Designing a nanobody against a Flavobacterium histidine kinase

The target, a histidine kinase from Flavobacterium, or possibly one domain of it: MEQPNIEYFEKLSNNNVSFKQKLIDIVKYEFPLELSDYESLIKNDKLKEASEIVHKLKHKIGVLGMTNSYVLAETFEHSLRDGGTENQAEFESVLVTVKVFIDQL

The starting nanobody, numbered sequentially rather than by an antibody scheme: EVQLVESGGGVVQPGGSLRLSCAASGFTFEIDLMYWYRQAAGIERELIASIARSRVATYVDSVKGRFTISRDNSENTMYLQMNSLRAEDTGLYYCTAFQLIVGGGGYFEAEEYWGQGTLVTVSS

Predicted structure:
């Protein structure tokens, strides 16, 4: 299972602790809302709207260094726009992994 | 171009109130994080309050309970309501914005923007 990490945040921040914390704050404060929105939209079968939230979630996945999961999320995003749910279970497994990581930040 | 412009500073007596505004222009999106910093003479700038796009707010202990940060995401405008002002609140108050940018080719950048500051003087 691909795991998230903050190495990309360290690269972007160039060892500036305050700058790195702001990057952490972005994912920490936005991801729970986006996750909640995603869950609601999927539950109500609003696939096209869910694709918009998956777009935001994939950016959180990507900035956390999960390159393979980013590609998976992008495939799922496009499937949702076409009215399908390809890779939904795999994508949701990634969200659980990210949630556990973000909760420990 | 992107700009942050603070307003609402002034002179007030101890115990008084002021409301600061920060207008953000040139952004094509809702800003991820916005902050208020203050700087008293001869001291480094200090973070005093933050607010995320989700409107989750944080405060340093010295202002908690007296200051309230808020934002209007449709206008990209942030506010700081300052109550029960004290002499130690005197300083230059800066609005800042911090944004994660998704660049071409799928790489990520982070940018930080600063306003020029608005002066708050608490004096009897």

All structures and binding outcomes here are computed predictions, not measurements.

1. Is the D32→L variant predicted to lose affinity? In the parent (the best design so far, here the starting one), binder D32 in CDR1 rests on target I26, near the like charge of target E30. Yes, the predicted loss is large. No reliable binding pose emerges, and the contacts do not explain why removing an apparent repulsion costs so much.

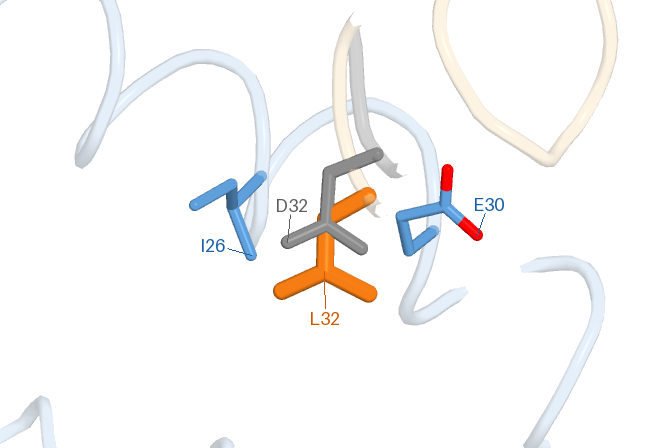
D32→L, with the old side chain in gray, the new one in orange, and target I26 and E30 in blue. Throughout, dashed lines are the polar contacts of just the one model drawn; the text follows the consensus of the predictions, so the two can differ.

2. With L33→I + F98→D, would you expect a stronger or weaker binder? Binder L33 touches target K22, D25 and I26, while F98 in CDR3 covers target F19, K22, L23 and I26. Much weaker, by prediction, with no dependable pose. Burying a charge against this largely nonpolar patch is a plausible cause, though neither replacement is tested alone.

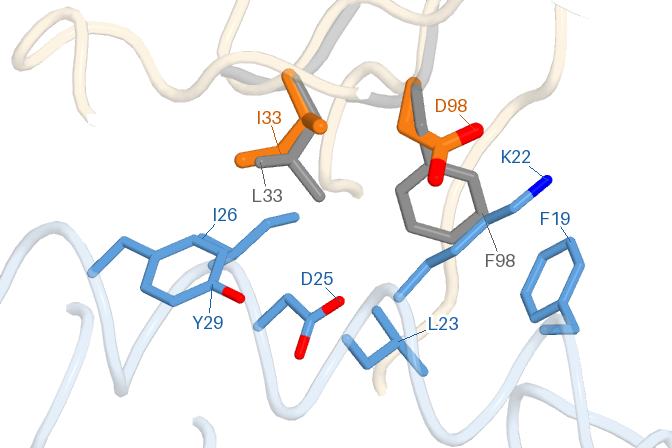
L33→I + F98→D laid onto the parent's pose, by target F19, K22, L23, D25 and I26.

3. Can you tell whether R53→G + Y107→L + F108→Y damages the interface? Binder R53 forms a salt bridge with target E30, Y107 grazes target Y8, and F108 lies against target Y8, H59, G62 and V63. Yes, predicted binding suffers badly. The variant cannot be placed with confidence, and no single replacement can be blamed.

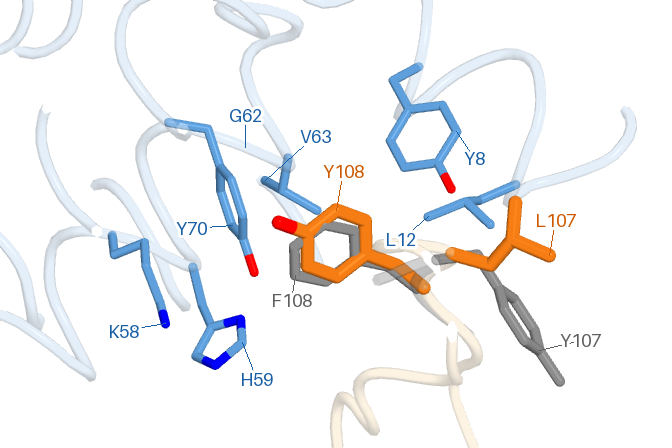
F108→Y and Y107→L among target Y8, H59, G62 and V63.

4. If F98→V + G106→L were built, would it beat the parent? Binder F98 covers target F19, K22, L23 and I26, while G106, also in CDR3, has no lasting contact. Most likely, yes: predicted binding improves, and this becomes the parent. V98 keeps target F19 and K22, while L106 reaches target G62, T67 and Y70 and makes a backbone hydrogen bond to target Y8. The added nonpolar contact may outweigh the loss of binder R53's salt bridge, but the two replacements cannot be judged separately.

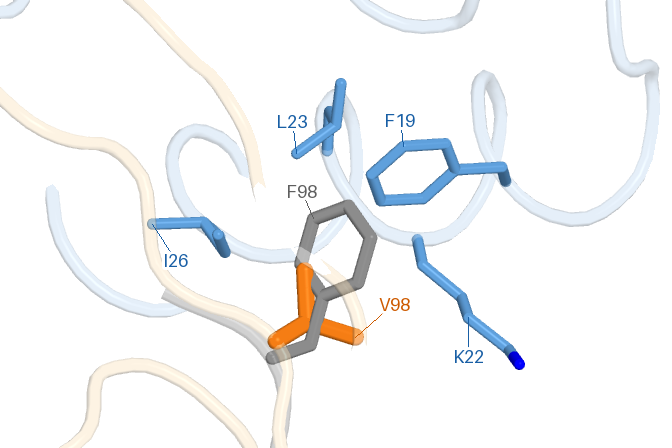
F98→V beside target F19, K22, L23 and I26.

5. Does F108→Y alone lose affinity in the model? Binder F108 now touches target Y8, L12, H59, G62 and V63. No, predicted affinity is about the same, and the parent stays. Tyrosine keeps those contacts and adds hydrogen bonds to the side chain and backbone of target H59, which perhaps only repay the cost of taking its hydroxyl out of water.

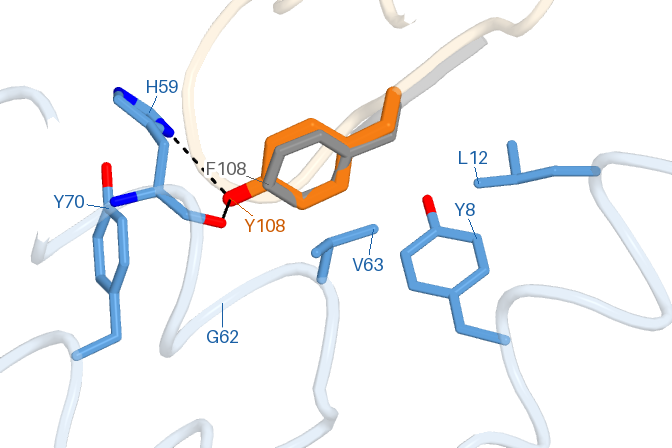
F108→Y with target Y8, L12, H59, G62 and V63.

6. Would Y35→D + V56→W be expected to give a stronger or weaker binder? Binder Y35 leans on target K22, and V56 in CDR2 on target L33. Far weaker is the prediction, and no convincing pose is found. Losing the ring against the lysine, crowding by the bulky tryptophan, or both could be responsible.

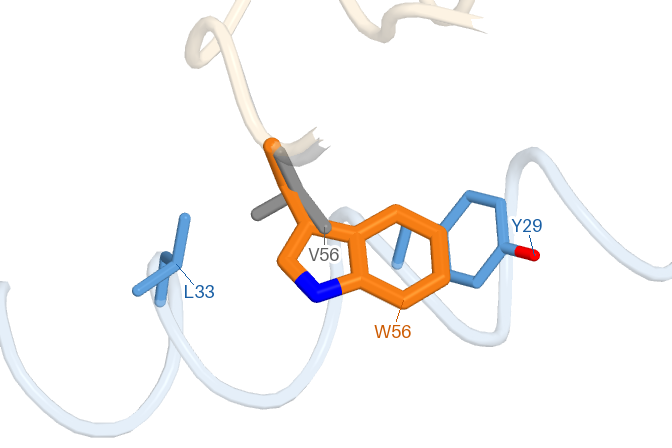
V56→W overlaid on the parent's pose, near target Y29 and L33.

7. Would you say G105→T harms the interface? The backbone of binder G105 in CDR3 hydrogen-bonds to target Y70. No, predicted binding benefits, and the variant becomes the parent. T105 only brushes target Y70, while binder R53 regains its salt bridge to target E30 and binder T58 eases off target Y29. The local contacts do not explain the gain; the binder may sit slightly differently.

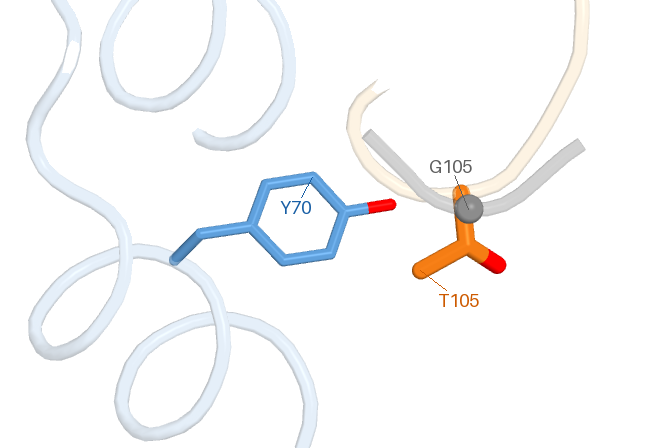
G105→T next to target Y70.

8. Would S54→N + L106→R outdo the parent? Binder S54 in CDR2 skims target L33, and L106 lies on target G62, T67 and Y70. Probably not; it is predicted to fall far short. N54 remains marginal, while R106 keeps target T67 and Y70 but loses G62. That patch may suit a compact nonpolar side chain better than a long charged one, although N54 could contribute.

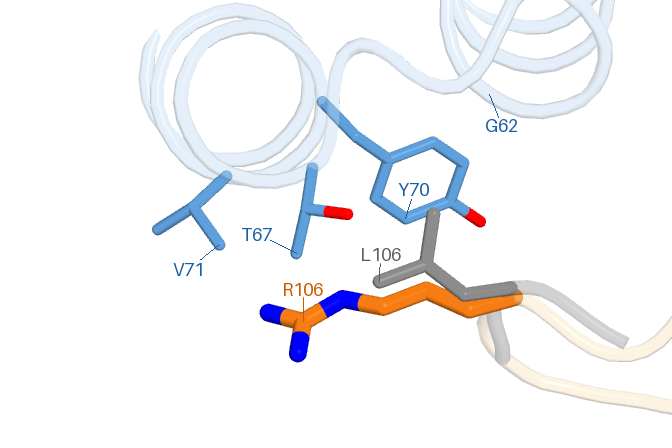
L106→R by target G62, T67, Y70 and V71.

9. Is affinity expected to drop with D32→Y + L33→Y + L106→G? Binder D32 touches target I26, L33 spans target K22, D25, I26 and Y29, and L106 covers target G62, T67 and Y70. Yes, computed affinity drops sharply. Y33 gains a hydrogen bond to target E30, but Y32 and G106 hold no steady contact. Stripping away the leucine at 106 is one plausible cause.

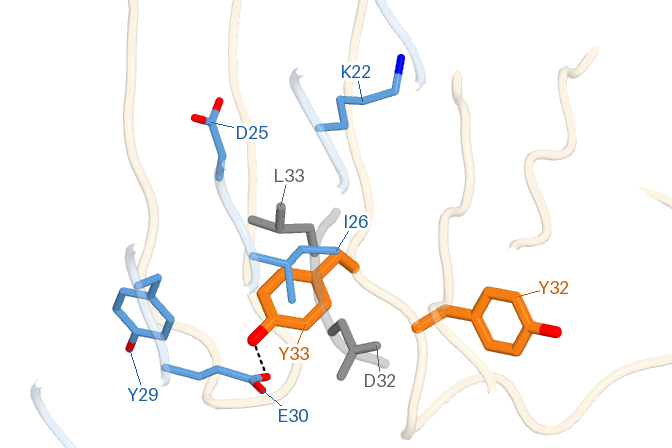
L33→Y and D32→Y near target K22, D25, I26, Y29 and E30.

10. Would you predict a stronger or weaker binder from D32→F + T58→R + F108→Y? Binder D32 sits on target I26 near E30, T58 in CDR2 hardly reaches target Y29, and F108 contacts target Y8, L12, H59, G62 and V63. Stronger, as modelled, and all three replacements pass into the parent. F32 has no stable contact, R58 lies against target Y29, and Y108 hydrogen-bonds to target H59. Binder Y35 and S50 gain hydrogen bonds to target D25 and Y29, respectively. Since F108→Y alone is neutral in trial 5, the gain probably involves the other replacements.

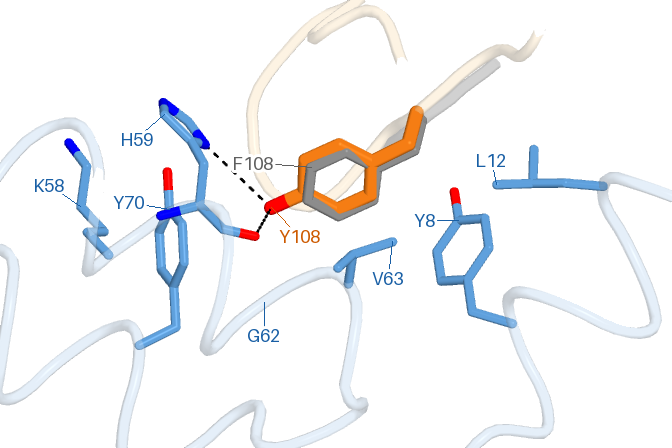
F108→Y amid target Y8, H59, G62 and V63.

11. Can you judge whether L33→F damages the interface? Binder L33 rests on target D25, I26 and Y29. No, predicted binding holds about level, and the parent is kept. F33 touches target I26, Y29 and E30, while the hydrogen bonds from binder Y35 and S50 disappear. The larger ring may gain about as much as it displaces.

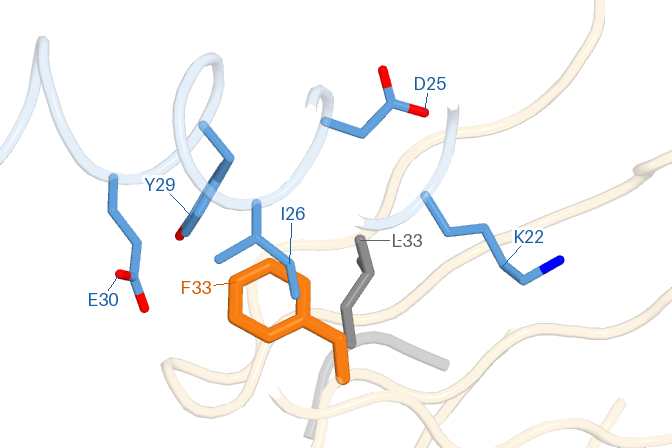
L33→F facing target D25, I26, Y29 and E30.

12. Assuming L33→N + T105→P + Y107→G were made, would it surpass the parent? Binder L33 contacts target D25, I26 and Y29, T105 now rests on target Y70, and Y107 grazes target Y8. Probably not; predicted binding is far poorer. N33 and P105 make only glancing contact, as does G107. Lost nonpolar packing at 33 may matter, and proline and glycine could also unsettle CDR3.

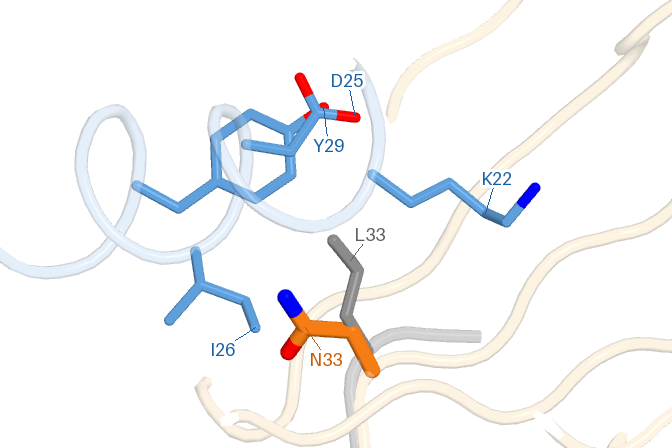
L33→N alongside target K22, D25, I26 and Y29.

13. Does V102→P cost predicted affinity? Binder V102 in CDR3 presses against target H59. Yes, the computed loss is large. P102 has no lasting contact, binder T105 slips from target Y70, and Y108 loses its hydrogen bond to the backbone of target H59. Proline's constrained backbone probably reshapes the loop, spreading the damage beyond one position.

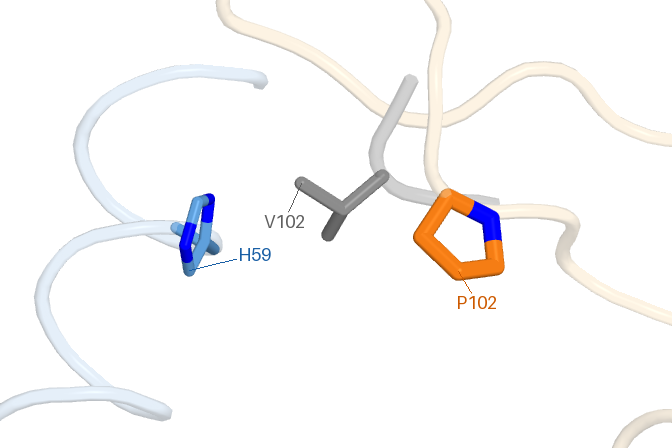
V102→P beside target H59.

14. Should A57→T make predicted binding stronger or weaker? Binder A57 in CDR2 has no steady contact with the target. Neither; the prediction is comparable to before, and the parent stands. T57 also makes none, which likely explains the indifference.

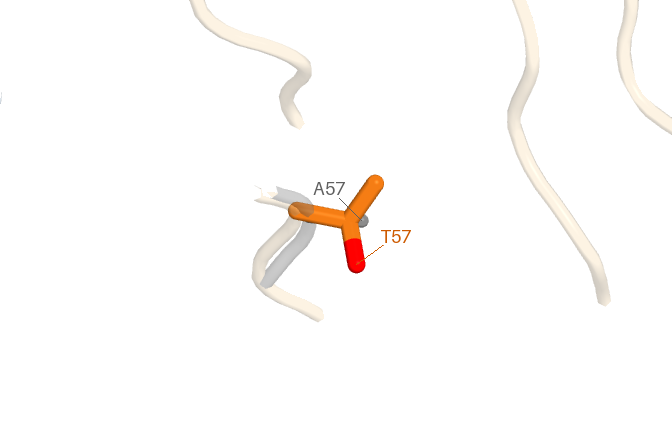
A57→T, with no target residue close enough to draw.

15. Do you think L33→K + E111→H hurts the interface? Binder L33 lies across target D25, I26 and Y29, and E111 in CDR3 just brushes target F19. Yes, predicted binding suffers. H111 stays peripheral, K33 keeps only target I26, and binder Y35, S50 and R58 lose contacts with target D25 or Y29. Lysine seems a poor fit despite the acidic residues nearby, though its effect is not isolated.

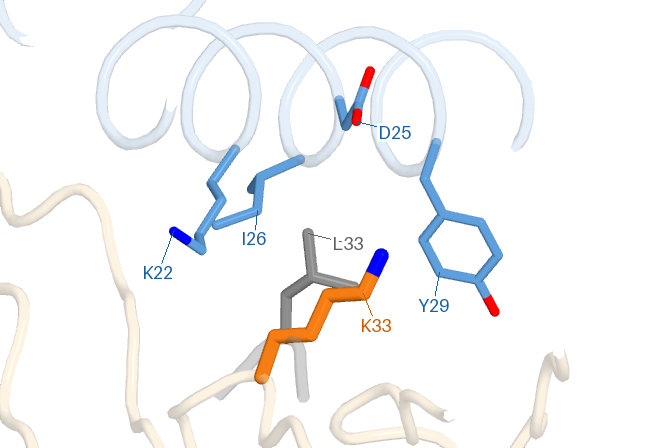
L33→K near target K22, D25, I26 and Y29.

16. Is the S54→N + Y108→L variant predicted to bind better than the parent? Binder S54 scarcely meets target L33, while Y108 nestles among target Y8, H59, G62 and V63, hydrogen-bonding to the first two. Probably not; it is predicted to be far weaker, with no trustworthy pose. Leucine may fail to fill the ring's place, but S54→N also features in the large loss of trial 8 and cannot be cleared.

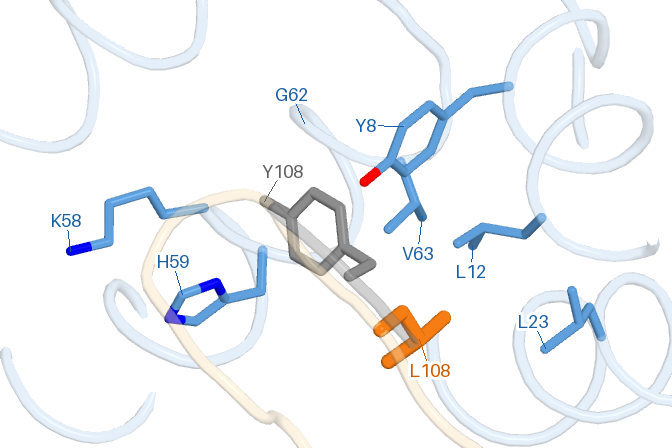
Y108→L among target Y8, L12, H59, G62 and V63.

17. Is R58→V + T105→L + Y108→L predicted to lose affinity? Binder R58 touches target Y29, T105 meets target Y70, and Y108 sits against target Y8, H59, G62 and V63. Yes, modelled affinity falls steeply, and the pose is uncertain. A second loss involving Y108→L suggests that the ring matters, though other replacements again accompany it.

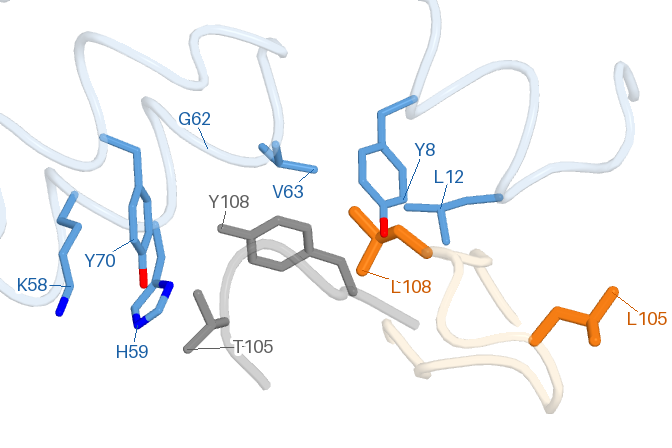
Y108→L and T105→L laid onto the parent's pose, with target Y8, H59, G62, V63 and Y70.

The best design comes from trial 10. It carries D32→F + T58→R + F98→V + G105→T + G106→L + F108→Y, has a confidently modelled interface, and is predicted to bind far better than the start.

Its sequence: EVQLVESGGGVVQPGGSLRLSCAASGFTFEIFLMYWYRQAAGIERELIASIARSRVARYVDSVKGRFTISRDNSENTMYLQMNSLRAEDTGLYYCTAVQLIVGGTLYYEAEEYWGQGTLVTVSS

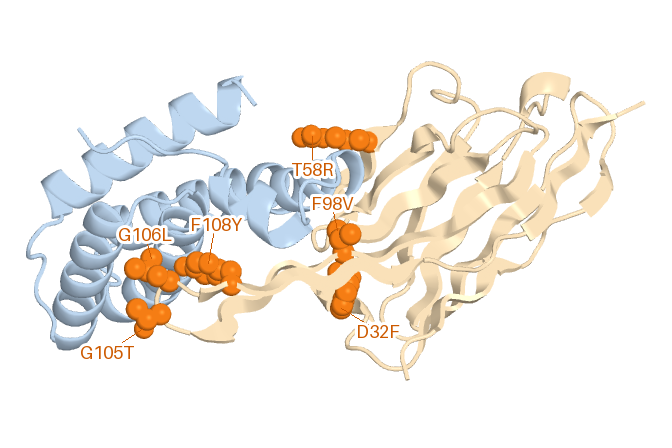
The final complex, with the target in pale blue, the binder in pale orange, and side chains that differ from the start as orange spheres.

On this helical target, the predictions favor a CDR3 that presents largely nonpolar side chains. Position 108 suits an aromatic ring, phenylalanine or tyrosine, against target Y8, H59, G62 and V63. Leucine at 106 covers target G62, T67 and Y70, valine at 102 meets target H59, and threonine is preferred to glycine at 105. Binder V98 and A110 supply small nonpolar groups around target F19.

Elsewhere, the favored designs place leucine or phenylalanine at binder position 33, against target I26 and Y29. In the best design, binder Y35, Y37 and E112 surround target K22 with rings and an opposite charge, R53 pairs with target E30, and S50 and R58 engage target Y29, though none of these is tested alone.

The predictions disfavor proline at binder position 102 and leucine at 32, even though phenylalanine at 32 appears in the best design. Less certainly, because the replacements come in groups, they argue against aspartate at 35 or 98, asparagine or lysine at 33, asparagine at 54, arginine or glycine at 106, and losing the ring at 108.